# A nanobody against a Bacteroidota acyl carrier protein

The target is an acyl carrier protein (ACP) from Bacteroidota, one of a family of small helical proteins that carry growing acyl chains during biosynthesis. The site is a helical face, with exposed hydrophobic and acidic side chains, and the loops beside it.

Target sequence: MNEEKLIEIVIEILKNAKKQIPANISMNMDLRNDLGLDSFNLAEMTVRIEDITGIDVFEAGVISTLQDAINRLK

Starting nanobody, 122 residues: QVQLQESGGGLVQAGGSLRLSCAASGNTSGIIATGWYRQAPGKEREFVAGIIRGGNTDYADSVKGRFTISRDNAKNTVYLQMNSLKPEDTAVYYCAVRHLLSRRRYKFYDYWGQGTQVTVSS

Predicted structure:
Amino acid sequence: MNEEKLIEIVIEILKNAKKQIPANISMNMDLRNDLGLDSFNLAEMTVRIEDITGIDVFEAGVISTLQDAINRLK
Amino acid sequence: QVQLQESGGGLVQAGGSLRLSCAASGNTSGIIATGWYRQAPGKEREFVAGIIRGGNTDYADSVKGRFTISRDNAKNTVYLQMNSLKPEDTAVYYCAVRHLLSRRRYKFYDYWGQGTQVTVSS
């Protein structure tokens, strides 16, 4: 799992939810406030990440950004 | 199939508190997130609070610090503790769950409760 794949996952979730997709997604964007991911979107993201990596990125506590998520996958 | 039953709504004075419950029954093992939504007359349904399978919680800015979502897995019940209630919190509150249908295709289905009325008088 790398930054490009995580961004692809976020884009697909936003598309499926019919939400706006930011033109330039950066790793420091806030999952809720910048990317617009609600709890249902985040739950879908965790399923996709766990399917690829075996890791539930929320298990150890709250994450706020894509960078926080990637840091838990290292 | 998942069935959701909300309870705990009612009439309360401004500054008061209520606790809403969302009891889930049926095929609950596939639930990956539970959320509370609300709809005031003439307005669109809006997100209030959510909790995901791993325990992470999320809140709308308008309720942060006043509302707390929690989960009792033994009872298959999610709660919304609403403190410091304001007249603008008046709405029908809906519980919803996202259920994983297919991991292979990443298919999900959302089940909704029938709603419980919360009325906050000034």

Numbering runs sequentially along each chain and follows no antibody scheme. All structures and binding effects described here are computed, not measured.

In the starting model, nanobody A33, A96, R98 and D110 surround target F40. Nanobody I32 lies against target A43 and V47, while CDR2 reaches target R32, S39, E50, F58 and V62. CDR3 extends along the helix to target E44, R48 and D51. Every mutation is in the nanobody, and each mutant is compared with the template, the best design up to that point.

## The F40 patch and its CDR2 neighbors

The triple mutant A33V+I52S+R98D ranks far worse than the starting design and yields no reliable pose. In the template, A33 and R98 touch target F40, R98 pairs with target E44, and I52 covers target S39, A43 and F58. An aspartate facing E44 could be repulsive, and serine offers less nonpolar surface than isoleucine, but the three effects cannot be separated.

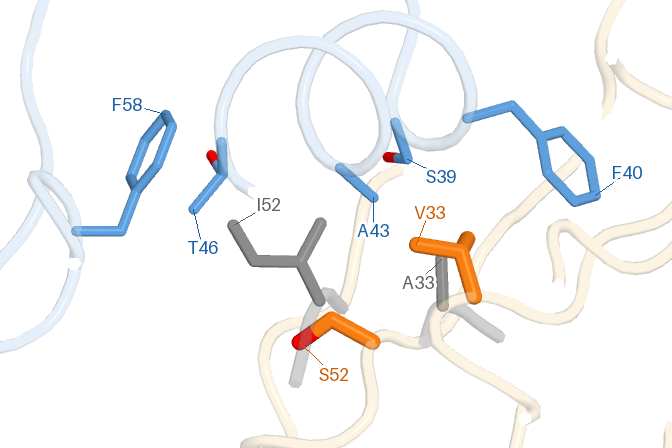
A33V and I52S near target S39, F40, A43 and F58, with old side chains in gray, new ones in orange and target residues in blue. The close-ups each come from a single predicted structure, whose polar contacts are dashed; only those that persist from model to model count as bonds in the text.

N56V leaves predicted affinity about the same, and the template stays. Asparagine and valine at this CDR2 position both rest on target F58 and V62, which suggests that the contact tolerates either a polar or a nonpolar group of this size.

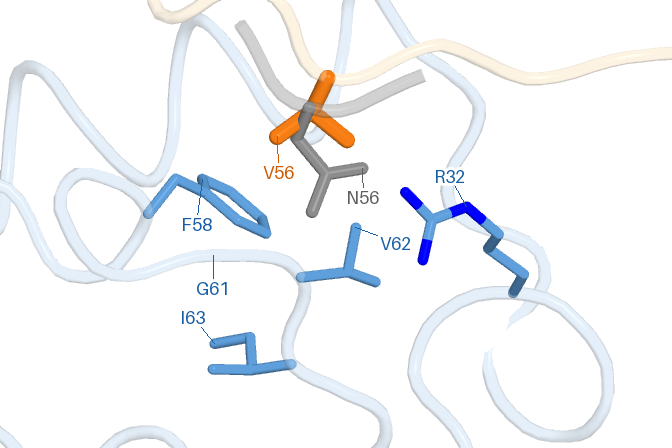
N56V beside target F58, G61 and V62.

R98T is predicted to destabilize the complex severely, and no dependable pose emerges. Arginine can lay its long side chain against target F40 while offering a positive charge to target E44. Short, neutral threonine is presumably unable to fill that role in CDR3.

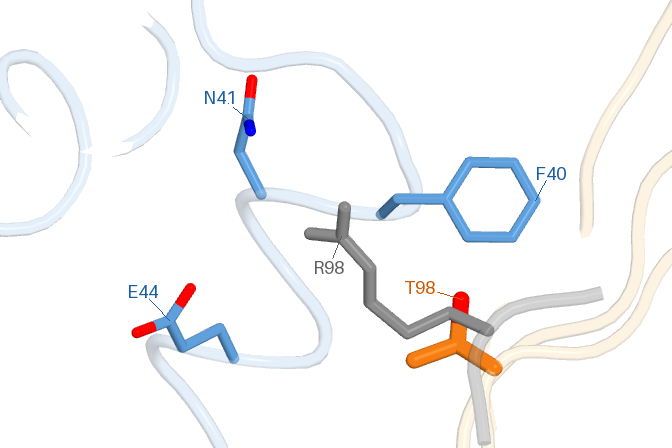
R98T with target F40, N41 and E44.

A33I is inferior by the score, and its placement on the target is uncertain. The CDR1 alanine already touches target F40, so a bulkier, branched side chain probably crowds the ring.

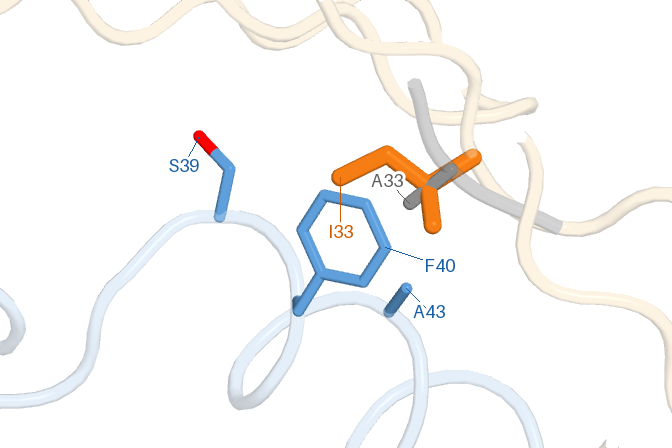
A33I next to target S39, F40 and A43.

## The loop contacts of CDR2 and the helix contacts of CDR3

With D58Y, predicted affinity increases, and this mutant becomes the template. The CDR2 aspartate forms a salt bridge with target R32. Tyrosine gives up that charge pair but still lies against R32, reaches target L42 and F58, and hydrogen-bonds to the backbone of target I63.

Nanobody framework residues Y37 and F47 also engage target D38, and N56 bonds to the backbone of target F58, while I32, I52 and R103 each lose a contact. The broader interface appears to outweigh these losses.

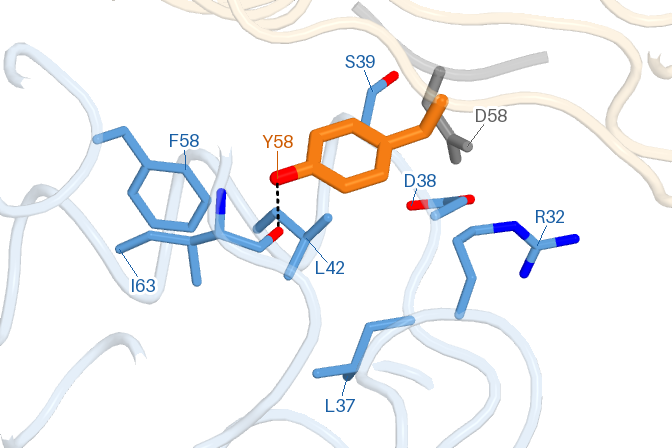
D58Y among target R32, L42, F58 and I63.

A33K+R98S+F108L is predicted to bind far more weakly, and in a different pose. Nanobody position 33 leaves target F40, its lysine meeting target V47 and D51 instead. S98 lacks the arginine's hold on target E44 and on F40, which in this template includes a backbone hydrogen bond, and L108 only grazes the helix. The new salt bridge to D51 evidently does not compensate.

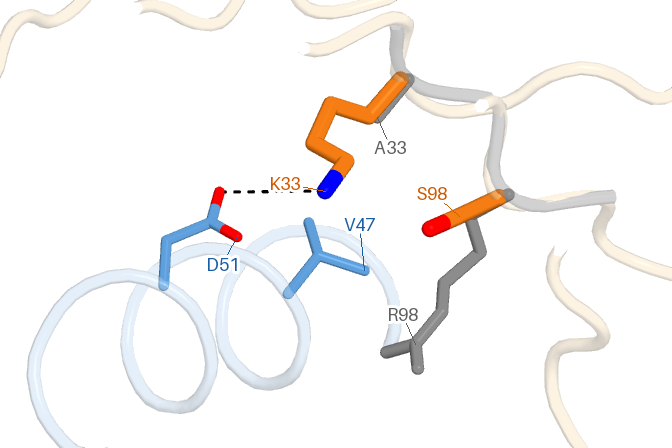
A33K and R98S near target V47 and D51, with the template laid onto the mutant's pose.

F108H ranks worse. The CDR3 phenylalanine lies across target E44 and V47, whereas the smaller, more polar histidine only brushes E44. Nanobody I52 regains target A43, but the framework loses its contacts with target D38 and R32. The hydrophobic ring may therefore help seat the whole nanobody.

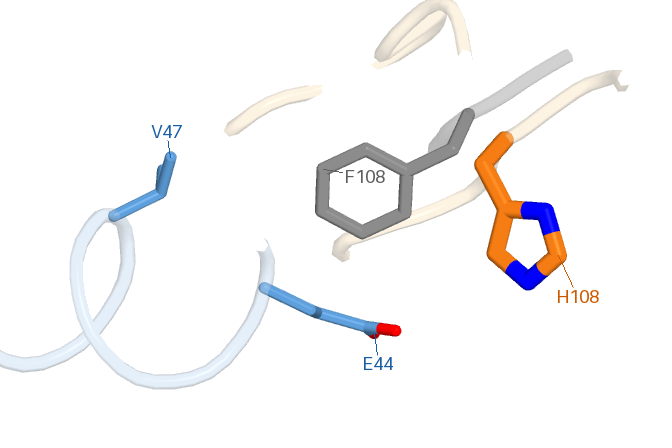
F108H opposite target E44 and V47.

For I32W+Y59Q+R98F, predicted affinity decreases sharply and the model settles on no trustworthy pose. In the template, I32 touches target A43, and Y59 lies at the fringe, near target R32. Tryptophan may be too bulky against the helix, and phenylalanine cannot reproduce the polar bonds of nanobody R98, though neither effect is isolated here.

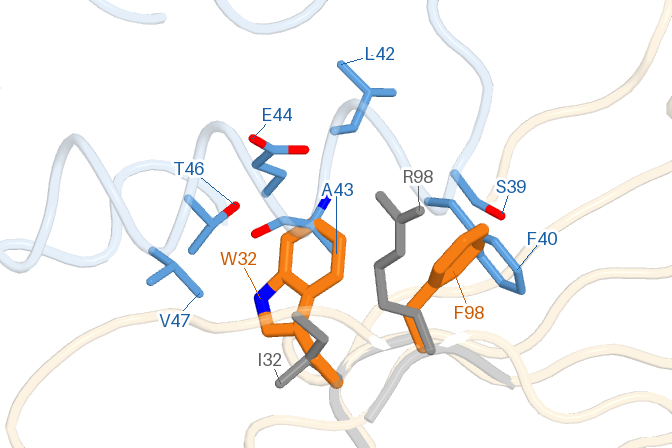
R98F and I32W near target F40, A43, E44 and V47, with the mutant laid onto the template's pose.

I52L+N56V+Y106H is predicted to stabilize the complex, and all three mutations pass into the template. In CDR2, L52 adds target A43 to the contacts with S39 and F58. V56 loses the asparagine's hydrogen bonds to the target backbone but packs against target F58, G61 and V62.

In CDR3, H106 trades the tyrosine's contacts with target V47 and D51 for a hydrogen bond to target R48. Nanobody Y37 also reaches target F40. N56V alone was neutral in the starting design, but the gain cannot be assigned to any one mutation.

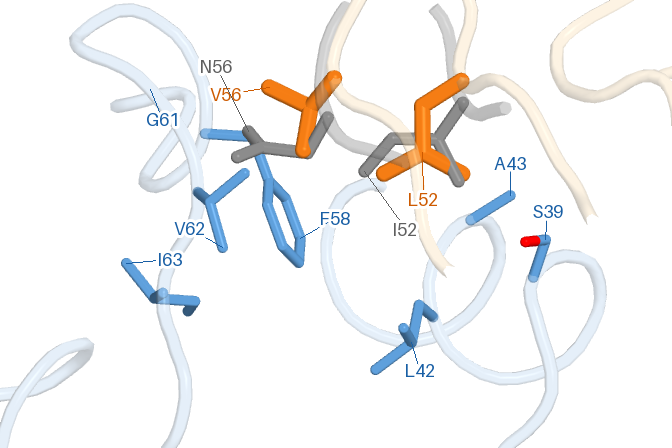
N56V and I52L facing target S39, A43, F58, G61 and V62.

G50T+Y58G+R98S ranks much worse, with no credible pose. It puts a branched side chain where nanobody G50 just clears target S39, removes the tyrosine from target R32, L42 and F58, and shortens the residue that holds target F40 and E44. The loss of R98 is a plausible cause, given R98T, but the other two mutations may contribute.

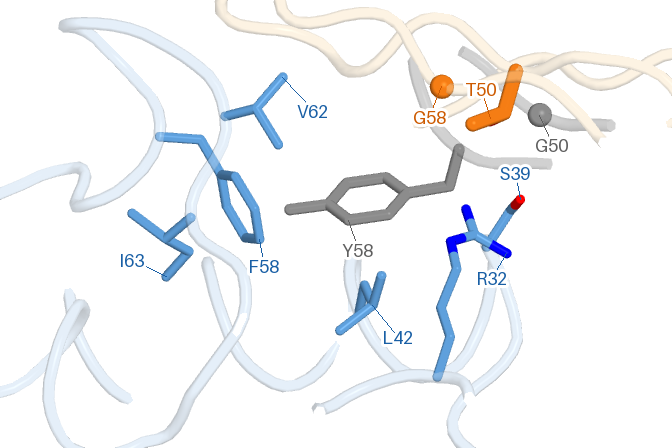
Y58G and G50T near target R32, S39, L42 and F58.

The reversion L52I makes no appreciable difference to the score, so leucine stays. Both isomers cover target S39, A43 and F58, and isoleucine also touches target L42. The patch seems to accept either branching pattern, which makes I52L an unlikely sole source of the earlier gain.

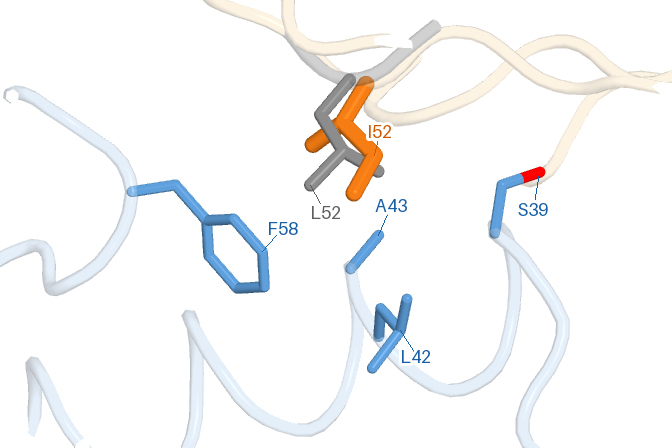
L52I against target S39, L42, A43 and F58.

R98K is predicted to bind more weakly. Lysine preserves the packing against target F40 and the salt bridge to target E44, but loses the hydrogen bond to the F40 backbone. Positive charge alone thus appears insufficient, and arginine's flat guanidinium group, with its several hydrogen-bond donors, probably fits this spot better.

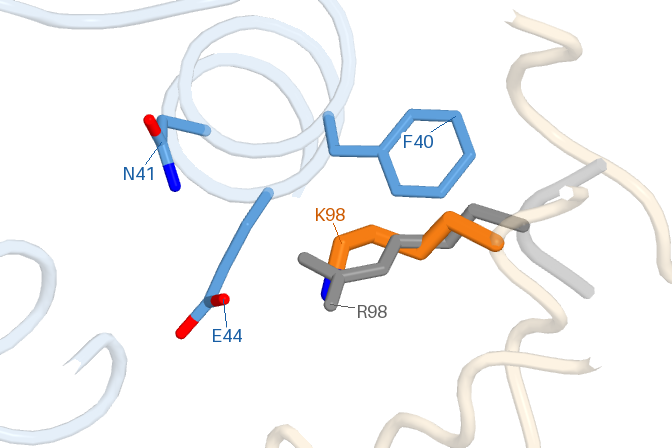
R98K with target F40, N41 and E44.

## Side-chain size around target F58, F40 and S39

G54S is superior by the score and joins the template. The CDR2 glycine has no persistent contact with the target, whereas serine rests against target F58. A small side chain seems to fill unused space beside the ring, and it may also make the loop less flexible.

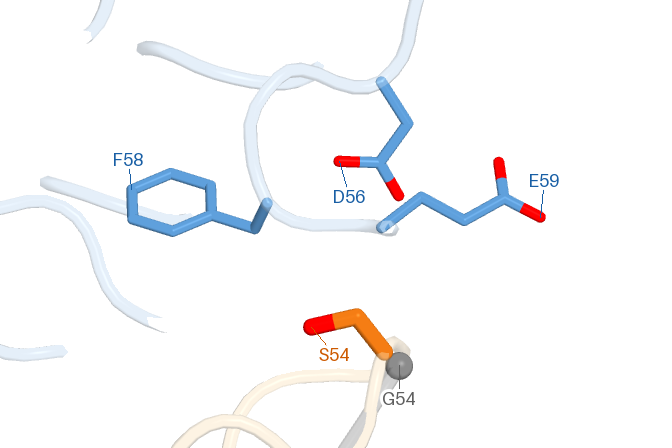
G54S near target D56, F58 and E59.

T34S+Y58G+A96L is predicted to bind more tightly and becomes the next template. Nanobody position 34 only skims target F40 before and after. G58 gives up the tyrosine's extensive contacts, remaining just within reach of target R32 and S39. At the base of CDR3, L96 meets target F40 with a larger hydrophobic side chain than alanine.

Nanobody F47 shifts from target R32 to F40, and I32 regains target V47. Meanwhile D110 leaves F40, and R98 loses its salt bridge to target E44. Better enclosure of F40 is a reasonable explanation, although no mutant isolates A96L. The tyrosine that helped earlier is dispensable in this combination.

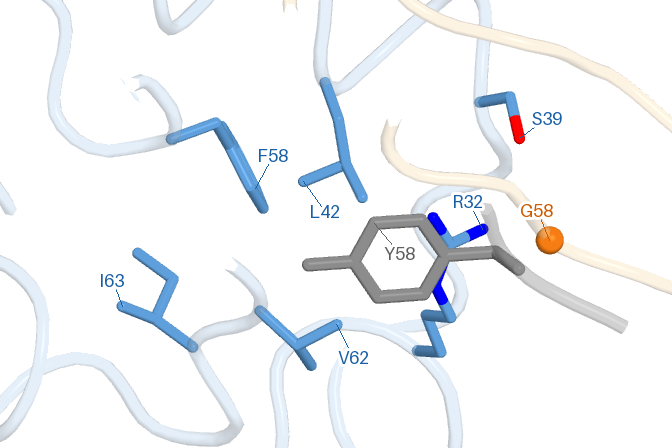
Y58G beside target R32, S39, L42, F58 and I63.

A33Y+S34D+L96W is predicted to destabilize the complex greatly, and no convincing pose is found. All three nanobody positions border target F40. Two large aromatic groups probably overfill the space around it, and the aspartate brings a charge to a nonpolar patch.

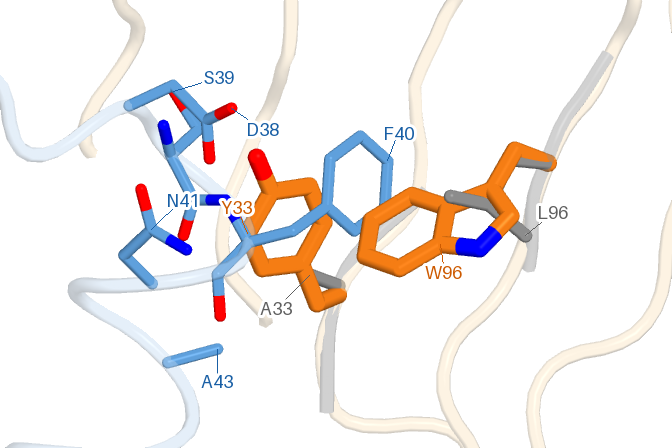
A33Y and L96W around target S39, F40 and A43, with the mutant laid onto the template's pose.

Predicted affinity decreases with the reversion S54G. Without the serine side chain, this position loses its contact with target F58. The comparison now favors serine over glycine in two different templates.

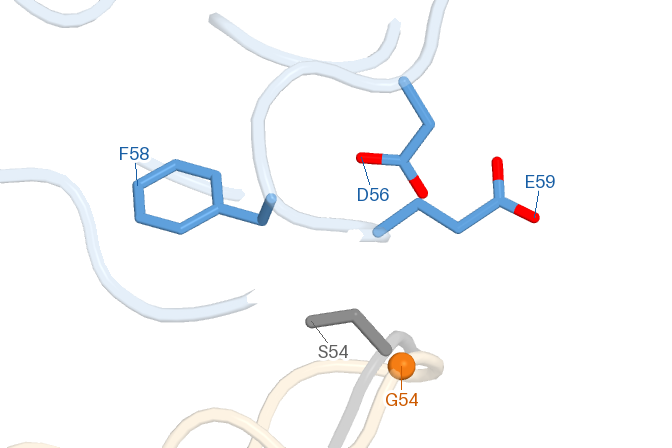
S54G near target D56, F58 and E59.

G50S is far inferior by the score. The serine gains a hydrogen bond to target S39, and nanobody L100 picks up target V47. However, framework Y37 loses its bond to target D38, and F47 loses its packing on target D38 and S39. Even a small side chain here seems to wedge the framework away from the target, consistent with the poor showing of the mutant containing G50T.

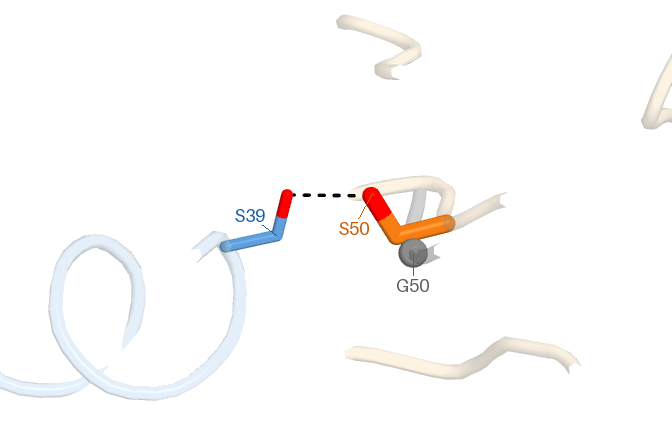
G50S facing target S39.

## The rim along target V47 and D51

R103Y ranks about level with the template and is not adopted. The CDR3 arginine touches only target D51, whereas tyrosine packs on target V47, E50 and D51 and hydrogen-bonds to the backbone of the last two. The contacts do not explain why this brings no gain.

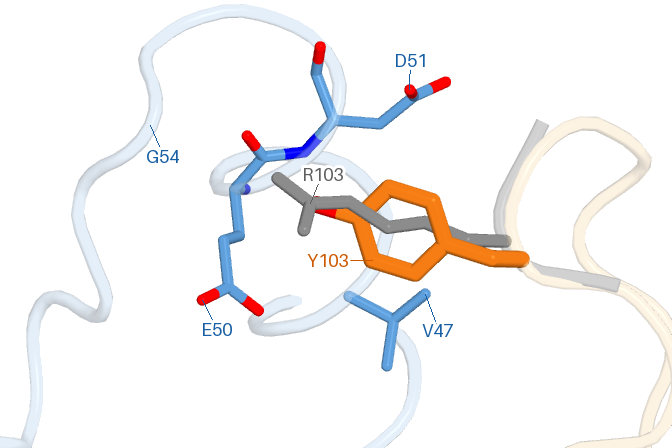
R103Y alongside target V47, E50 and D51.

I32L+S54L+R104A is predicted to bind more weakly. L32 keeps target V47 but loses A43. L54 leaves target F58 for the acidic D56 and E59, poor partners for a hydrocarbon side chain, while position 104 stays marginal to target D51. Nanobody V56 also loses target G61 and V62, although L100 gains V47. Disturbed CDR2 packing may account for the decrease, but the mutations are not separated.

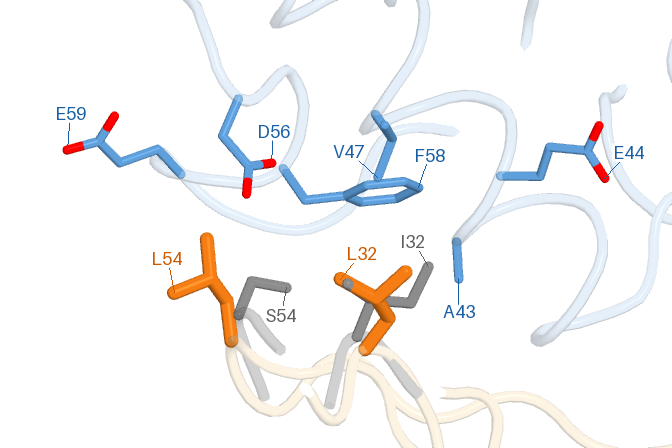
S54L and I32L near target A43, V47, D56, F58 and E59.

## What the ACP surface asks of a binder

The best design is the template established by T34S+Y58G+A96L. Relative to the start, it carries T34S+I52L+G54S+N56V+Y58G+A96L+Y106H. It ranks far better than the starting nanobody, and its interface is predicted with confidence.

Final sequence: QVQLQESGGGLVQAGGSLRLSCAASGNTSGIIASGWYRQAPGKEREFVAGILRSGVTGYADSVKGRFTISRDNAKNTVYLQMNSLKPEDTAVYYCLVRHLLSRRRHKFYDYWGQGTQVTVSS

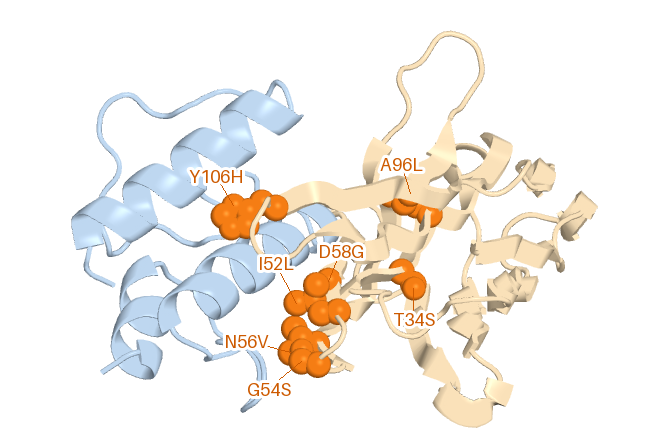
The whole final complex, with the target in pale blue, the nanobody in pale orange and side chains that differ from the start as orange spheres.

The predictions favor a close enclosure of target F40 by nanobody A33, Y37, F47, L96 and R98. Position 33 does best as alanine, and leucine suits position 96. Position 98 calls for arginine: every mutant that replaces it ranks worse, even with lysine. In the final model, it holds F40 by packing and a backbone hydrogen bond, without the salt bridge to target E44.

Around target F58, the favored side chains are leucine or isoleucine at nanobody position 52, serine at 54, and a compact residue such as valine at 56. Glycine at 50 appears to let the framework approach target D38 and S39. Position 58 depends on context, since tyrosine improves on aspartate but the best design has glycine.

Along the helix, the models favor nanobody I32 against target A43 and V47, and F108 against target E44 and V47. Polar contacts line the edge, with nanobody R53 pairing with target E50 and D56, and H106 bonding to target R48 and D51. Nanobody position 103 accepts arginine or tyrosine.

The predictions argue against extra bulk at nanobody positions 33 and 50, any of the tested substitutes for R98, histidine at 108 and a return to glycine at 54. They also caution against judging a mutation by its new hydrogen bond or salt bridge, which can come at the cost of the surrounding fit.